# Side-chain swaps in a nanobody against a Lactobacillus DDE-type integrase/transposase/recombinase

Target sequence, possibly a single domain of the protein: VGKVADNLLQQHFDEERPYHVLHTDITEYALTNGKKVYISPVADEASLEIPACTASYSPDMELVLGMLDELETKLPAYSHPVIHSDQGSQYQSPTYQARLKEMELVQSMS

Starting nanobody (VHH) sequence: QVQLVESGGGLVQPGGSLRLSCAASGFPIILYHLYWVRQAPGKGPEWLSHMVPIAGLTKYTDSVKGRFTISRDNAKNTLYLQMNSLKPDDTAVYYCVAGDFVNMEPLYWGQGTQVTVSS

Modelled complex:
């Protein structure tokens, strides 16, 4: 179990500037063949678009790190958005948090 | 096949509350952008609320912000609109809409449910 980040959004979920506040979560979805797919999108609060999304048969760190890699290709230069999630174990991972620091993203958790 | 069915509309007094339901079949609502849209007589459609797939981030138009709440029950595959502090100006047919995961474009619309706010 990793470190829980502060909730930076508790009063304001109405950001209007693109790439300032991002939201992420993981869900599973059962395919018709019985296999489960895990899906990790990140959504931009201002536009409600999803600039990055990964899917995997395994809810491992590659799922969320792959999403961050895709997000990095979309971020404006010198952007430092807040990325908000629940307190899921993937988001508490030192590996995830190190990647956020490398990308200069600010973590927020519910 | 693919279907959205709204229910829960009706006649209510000003200041009252209603909860609209939108039962989806043929697709999992967690993977779709979800909207509530209303159309009053003689007016164009008004897009009231939007819920993002998976993460569930929500936004509201100013006319309903603070009074209406969009929510989703993924186990029941059902979208809801809780409407509080209703006003005569809220009288309209209310539709649920499901939009494409990637580009948000509306794909599926329900048949609508009438809400009438009158004393």
């Amino acid at each position: 179990v990793g470190k829980v980040a502060d909730n930076l959004l508790q009063q304001h979920f109405d950001e209007e500037r693109p790439y300032h506040v991002l939201h992420t979560d993981i869900t599973e979805y059962a395919l018709t063949n019985g296999k489960k797919v895990y899906i990790s999108p990140v959504a931009d609060e201002a536009s409600l678009e999803i600039p990055a999304c990964t899917a995997s048969y395994s809810p491992d760190m590659e799922l969320v790190l792959g999403m961050l890699d895709e997000l990095e290709t979309k971020l404006p230069a010198y952007s430092h958005p807040v990325i908000h999630s629940d307190q899921g174990s993937q988001y508490q991972s030192p590996t995830y948090q190190a990647r956020l620091k490398e990308m200069e993203l600010v973590q927020s958790m519910s | 096949q693919v279907q959205l069915v709204e229910s829960g509309g009706g006649l209510v007094q000003p200041g009252g509350s209603l909860r609209l339901s939108c039962a989806a079949s043929g697709f999992p609502i967690i993977l779709y952008h979800l909207y509530w849209v209303r159309q009053a007589p003689g007016k164009g459609p008004e897009w009231l609320s939007h819920m993002v797939p998976i993460a569930g981030l929500t936004k509201y138009t100013d006319s309903v912000k603070g009074r209406f709440t969009i929510s989703r029950d993924n186990a029941k595959n059902t979208l809801y609109l809780q409407m509080n502090s209703l006003k005569p100006d809220d009288t309209a047919v209310y539709y649920c809409v499901a939009g494409d995961f990637v580009n948000m474009e509306p794909l599926y619309w329900g048949q609508g449910t009438q809400v009438t706010v009158s004393s």

The site combined target strands, bearing His23, Asp25, Thr27, Tyr29, Ile39, Pro41 and Cys53, with a loop that included Glu45, Leu48 and Ile50. The binder's second complementarity-determining region (CDR2) supplied most of the starting contacts, with help from CDR1 and CDR3. Residues are numbered sequentially along each chain, not by an antibody scheme.

All structures and outcomes here were predicted by a model rather than measured, and real binding may differ.

## L57N

With L57N applied, predicted binding went down. Binder Leu57, in CDR2, had rested against target His23, Glu45 and Leu48. The mutant could not be placed reliably, but polar asparagine plausibly covered that surface less well than leucine.

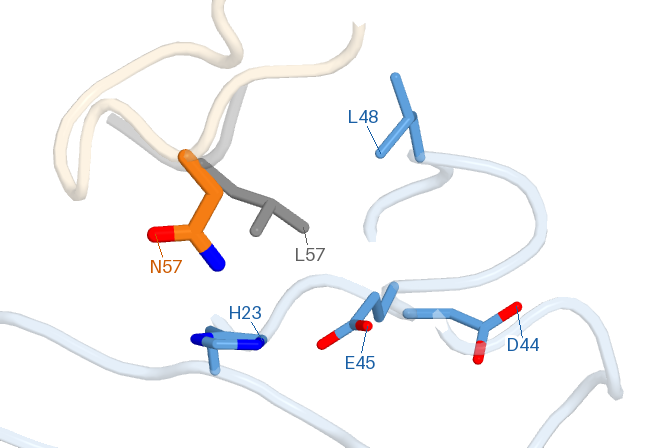
L57N overlaid on the earlier pose, with the old side chain gray, the new one orange, and target His23, Asp44, Glu45 and Leu48 blue. Dashes in these pictures mark polar contacts in a single prediction; some don't hold up in repeat predictions, and the text doesn't count them.

## L57R

With L57R, the target was expected to be held more weakly. Arginine might in principle have paired with target Glu45, but no dependable complex emerged. Both replacements suggested that this position preferred a hydrophobic side chain.

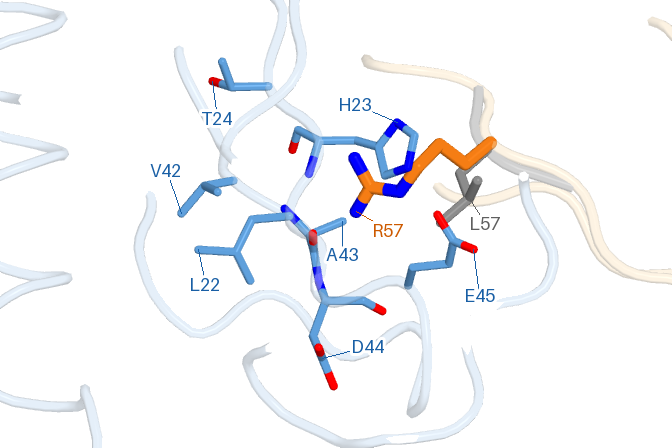
L57R overlaid on the earlier pose, near target His23, Asp44 and Glu45.

## L31G + F101T

The L31G + F101T mutant was predicted to bind worse. Binder Leu31 in CDR1 had touched target Tyr29, while Phe101 in CDR3 had covered target Ile50 and Cys53. Both swaps removed nonpolar surface, though neither could be blamed alone, and the new pose was uncertain.

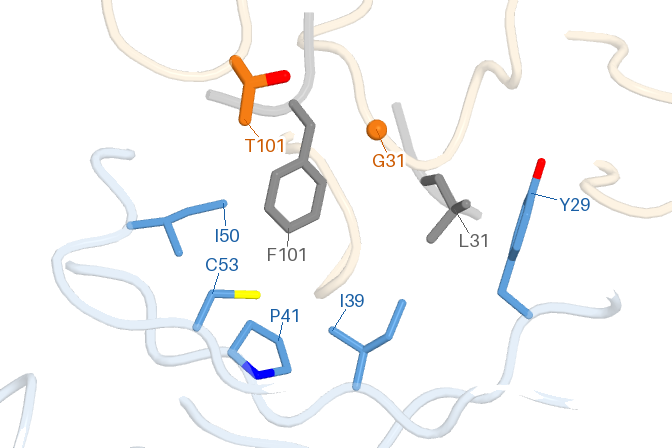
L31G + F101T beside target Tyr29, Ile50 and Cys53.

## L31R + A55S

Per the model, L31R + A55S probably impaired recognition. A charge replaced the leucine against target Tyr29, and a hydroxyl was added to CDR2's Ala55, which had only grazed target His23 and Asp25. Without a trustworthy pose, the cause stayed open.

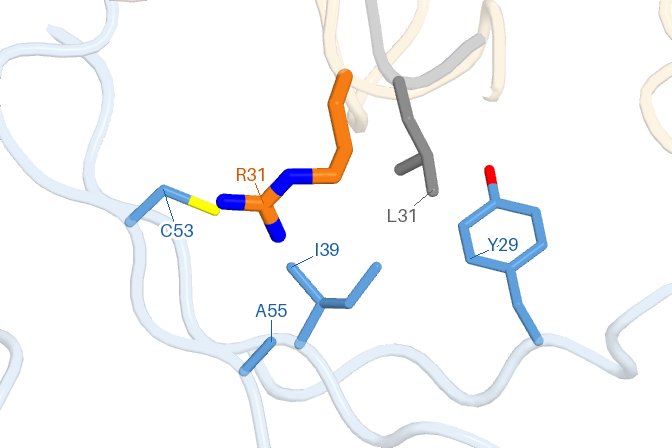
The L31R swap near target Tyr29, Ile39 and Cys53.

## P28I + F101L

The predicted affinity of P28I + F101L was lower than the working design's. Binder Pro28 in CDR1 had leaned on target Tyr29, and Phe101 on target Ile50 and Cys53. Both replacements were hydrophobic, so proline's rigidity or phenylalanine's ring may have mattered, but the new contacts were unresolved.

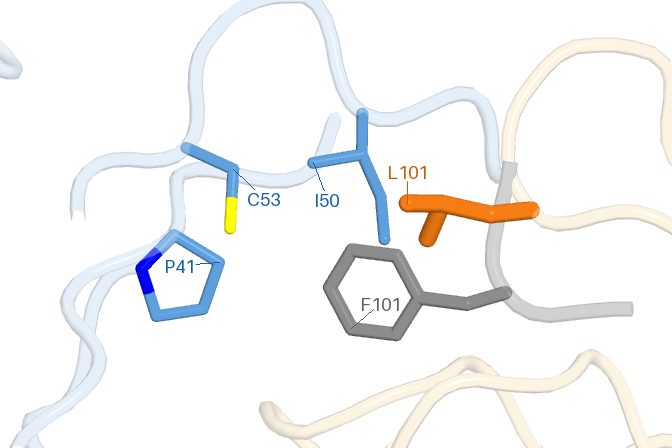
The F101L swap beside target Pro41, Ile50 and Cys53.

## V52D

From what the model said, V52D likely diminished binding. Binder Val52 in CDR2 had sat against target Leu48 and Ile50. No convincing pose was found, perhaps because stripping water from a carboxylate beside two hydrocarbon side chains is costly.

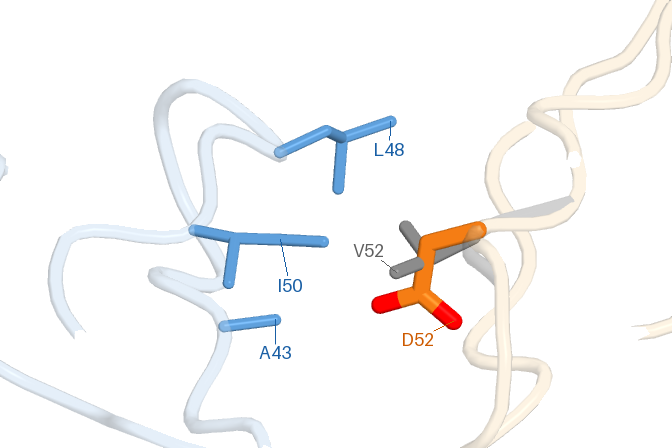
V52D overlaid on the earlier pose, with target Ala43, Leu48 and Ile50.

## L31Q + H33Y

When L31Q + H33Y was applied, computed binding fell. In CDR1, Leu31 had contacted target Tyr29, and His33 had just brushed target Leu48 and Ile50. The mutant's placement was uncertain, and the effects of the polar glutamine and the larger ring could not be separated. The starting sequence remained the working design.

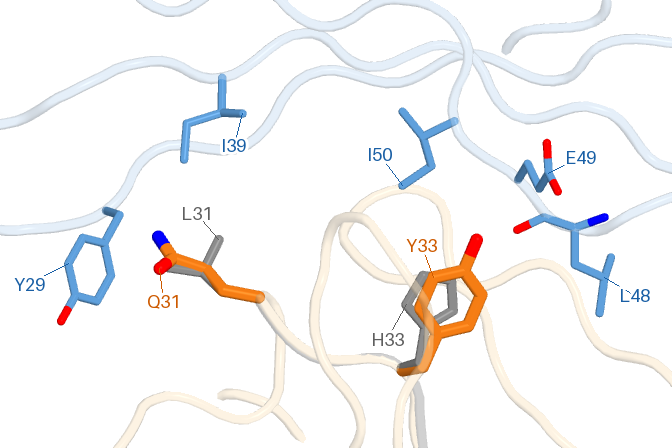
L31Q + H33Y overlaid on the earlier pose, near target Tyr29, Leu48 and Ile50.

## H50I

With H50I, the target was predicted to be held more tightly. Binder His50 in CDR2 had touched target Leu48; isoleucine kept that contact and also reached target Phe13, plausibly a better match for two nonpolar neighbours.

Elsewhere, binder His33 gained a hydrogen bond to the target's Leu48 backbone, and binder Met104 met target Glu49. Binder Lys59 gained contact with target Phe13 but lost its bond to the Glu15 backbone, and binder Leu31 left target Tyr29. H50I was carried forward.

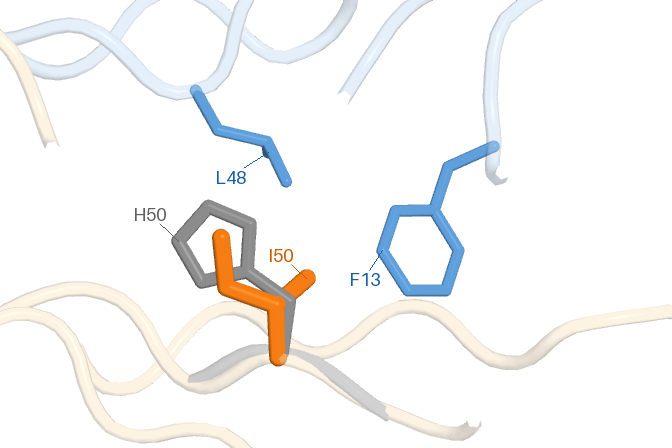
H50I with the old binder overlaid on the new pose, beside target Phe13 and Leu48.

## L57N on the H50I background

Made in this working design, L57N was predicted to bind far worse. Binder Leu57 had still lain against target His23, Glu45 and Leu48, and asparagine again left the pose unsettled. The gain at binder position 50 apparently had not made this leucine dispensable.

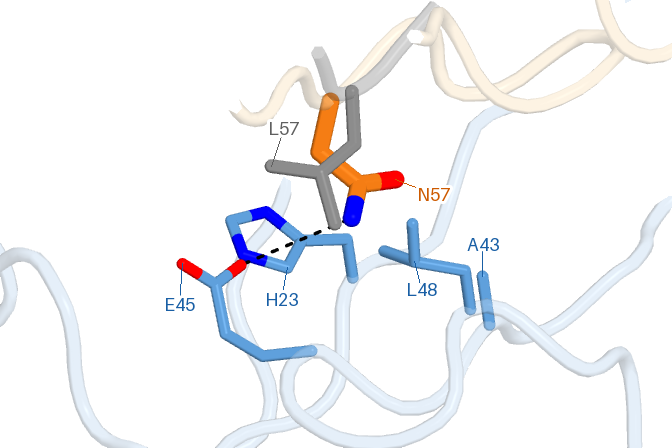
L57N among target His23, Ala43, Glu45 and Leu48.

## H33Y + V52N

Per the model, H33Y + V52N probably enhanced recognition greatly. Binder Tyr33 kept histidine's hydrogen bond to the target's Leu48 backbone and also pressed against that residue. Binder Asn52 preserved valine's contact with Leu48 and added its own bond to the same backbone. Binder Ile30 moved from target Thr27 to Tyr29, while binder Pro28 lost Tyr29 and Ile54 lost Thr27.

Unlike the earlier aspartate, asparagine is neutral and can donate hydrogen bonds, which may explain its fit. H33Y had also appeared in a losing pair, on a different background, and neither swap could take sole credit here. Both joined the working design.

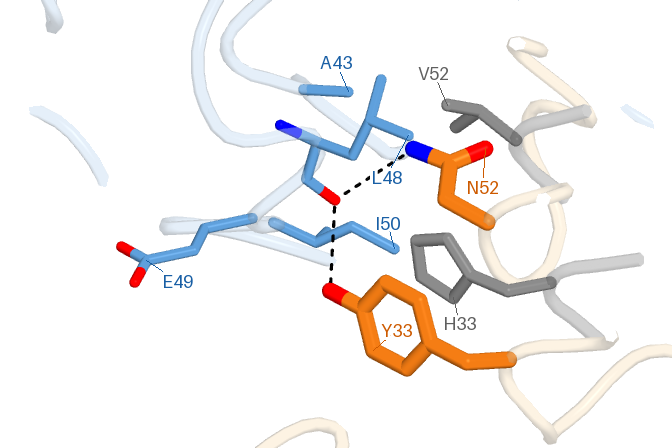
H33Y + V52N beside target Ala43, Leu48, Glu49 and Ile50.

## Y33N

The Y33N mutant's modelled affinity was far lower than the working design's. Binder Tyr33 had offered target Leu48 both packing and a backbone hydrogen bond. Asparagine was perhaps too short to do both, although no reliable structure showed this.

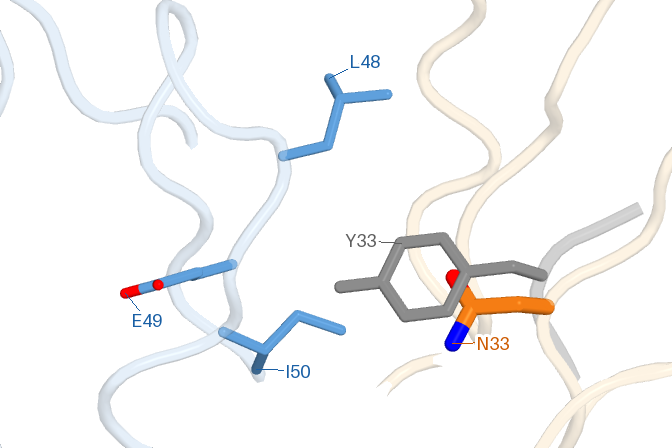
Y33N next to target Leu48, Glu49 and Ile50.

## Y33D

According to the model, Y33D likely diminished binding sharply. It removed the binder's ring from target Leu48 and introduced a negative charge near target Glu49. With the pose uncertain, lost packing and repulsion were only possible explanations.

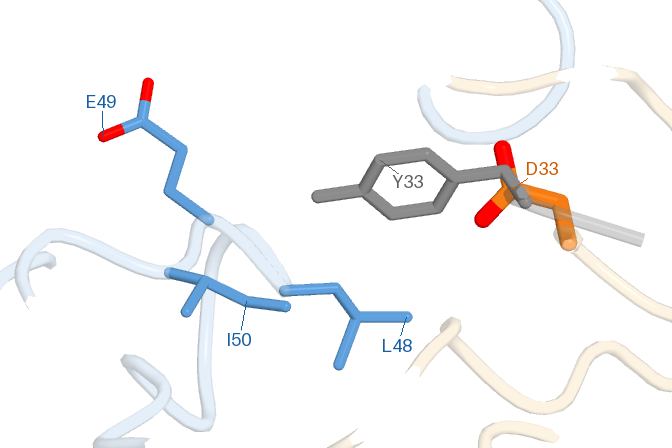
Y33D with target Leu48, Glu49 and Ile50.

## I50G

With I50G applied, predicted binding dropped steeply. Binder Ile50 had contacted target Phe13 and Leu48, whereas glycine scarcely reached Leu48. Binder Met104 took over from Lys59 against Phe13, but that apparently could not offset the gap or the added backbone flexibility.

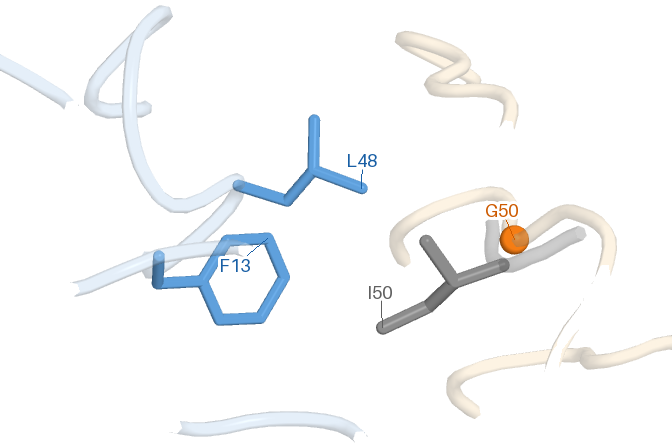
I50G beside target Phe13 and Leu48.

## Y33K

With Y33K, the target was expected to be held much more weakly. Lysine had length, and a charge opposite to target Glu49, yet gave no credible pose. Together with asparagine and aspartate, it pointed to the value of tyrosine's flat ring against target Leu48.

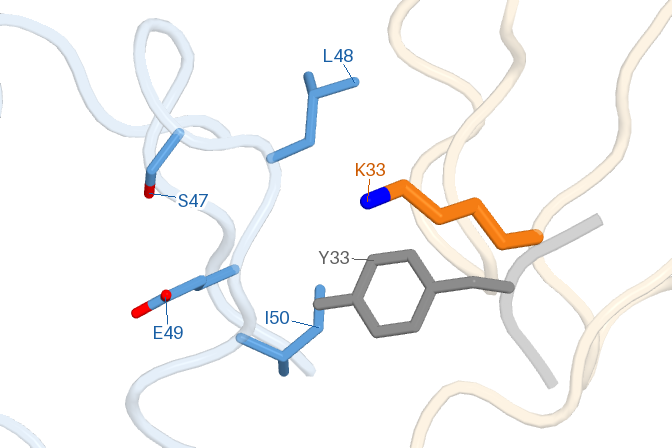
Y33K near target Ser47, Leu48, Glu49 and Ile50.

## A55L

Once A55L was made, the nanobody was predicted to bind better. Binder Ala55 had only skimmed target Asp25, Pro41 and Ala43, and leucine settled against them, presumably filling spare room over the strands. Binder Ile54 regained target Thr27, and binder Phe101 regained target Cys53. A55L entered the working design.

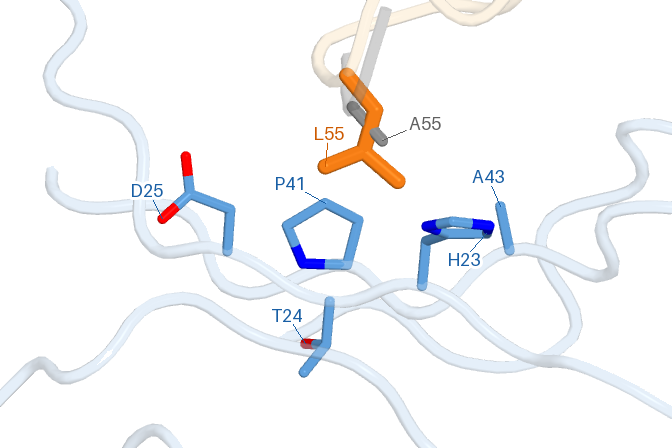
A55L among target His23, Asp25, Pro41 and Ala43.

## P53F + L55T

Per the model, P53F + L55T probably impaired recognition severely. In CDR2, Pro53 had rested on target Ile50, and Leu55 on target Asp25, Pro41 and Ala43. Phenylalanine may have crowded or reshaped the loop, and threonine may have underfilled leucine's space. The pose was indeterminate, and neither swap was tested alone.

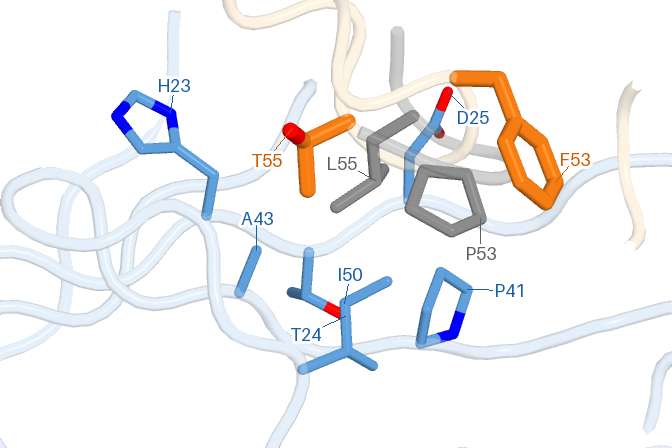
P53F + L55T overlaid on the earlier pose, near target Asp25, Pro41, Ala43 and Ile50.

## L55H

The computed affinity of L55H was far below the working design's. Histidine lost leucine's contact with target Asp25 but touched target His23, Thr24, Pro41, Val42 and Ala43, hydrogen-bonding to the His23 and Pro41 backbones. Binder Trp47 and Pro106 gained target Leu8, while binder Ile30 lost target Tyr29. These richer contacts did not explain the decline; burying a polar ring may have cost more than its bonds repaid.

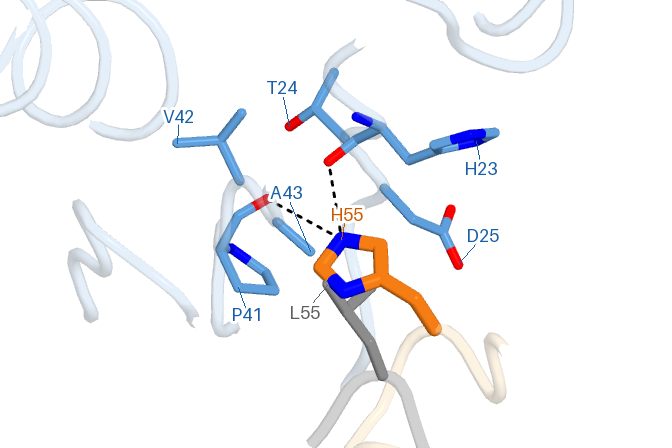
L55H among target His23, Thr24, Asp25, Pro41, Val42 and Ala43.

## H33Y + H50I + V52N + A55L

The best design carried H33Y + H50I + V52N + A55L. It was predicted to bind far better than the start, with a confidently modelled interface.

Final sequence: QVQLVESGGGLVQPGGSLRLSCAASGFPIILYYLYWVRQAPGKGPEWLSIMNPILGLTKYTDSVKGRFTISRDNAKNTLYLQMNSLKPDDTAVYYCVAGDFVNMEPLYWGQGTQVTVSS

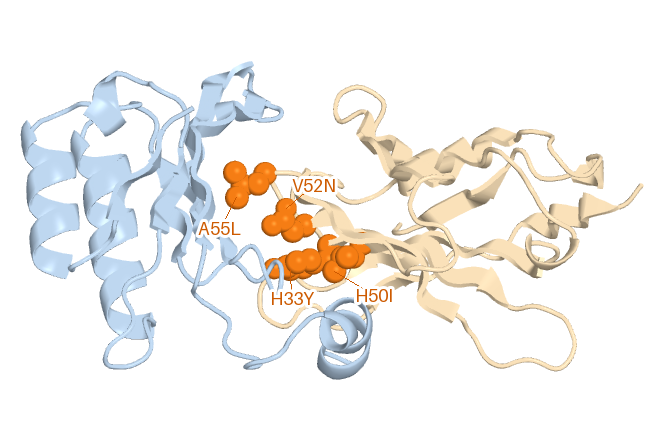
The whole final complex, with the target pale blue, the binder pale orange and side chains that differ from the start as orange spheres.

## What this target wanted from a binder

The predictions favored surrounding target Leu48 with nonpolar surface while hydrogen-bonding to its backbone. Binder Ile50 and Leu57 supplied aliphatic packing, and aromatic Tyr33, paired with neutral Asn52, supplied the bonds. Over the target's strands, leucine was the best residue tried at binder position 55, alongside Ile54. Binder Pro53 and Phe101 covered target Ile50, and binder Pro28 and Ile30 met target Tyr29 in the final model, though none of these was changed alone.

The predictions disfavored asparagine or arginine at binder position 57, aspartate at 52, glycine at 50, histidine at 55, and trading the ring at 33 for a small polar or charged side chain. Overall, they favored snug hydrophobic packing, with neutral hydrogen-bonding side chains directed at the backbone of the target's loop.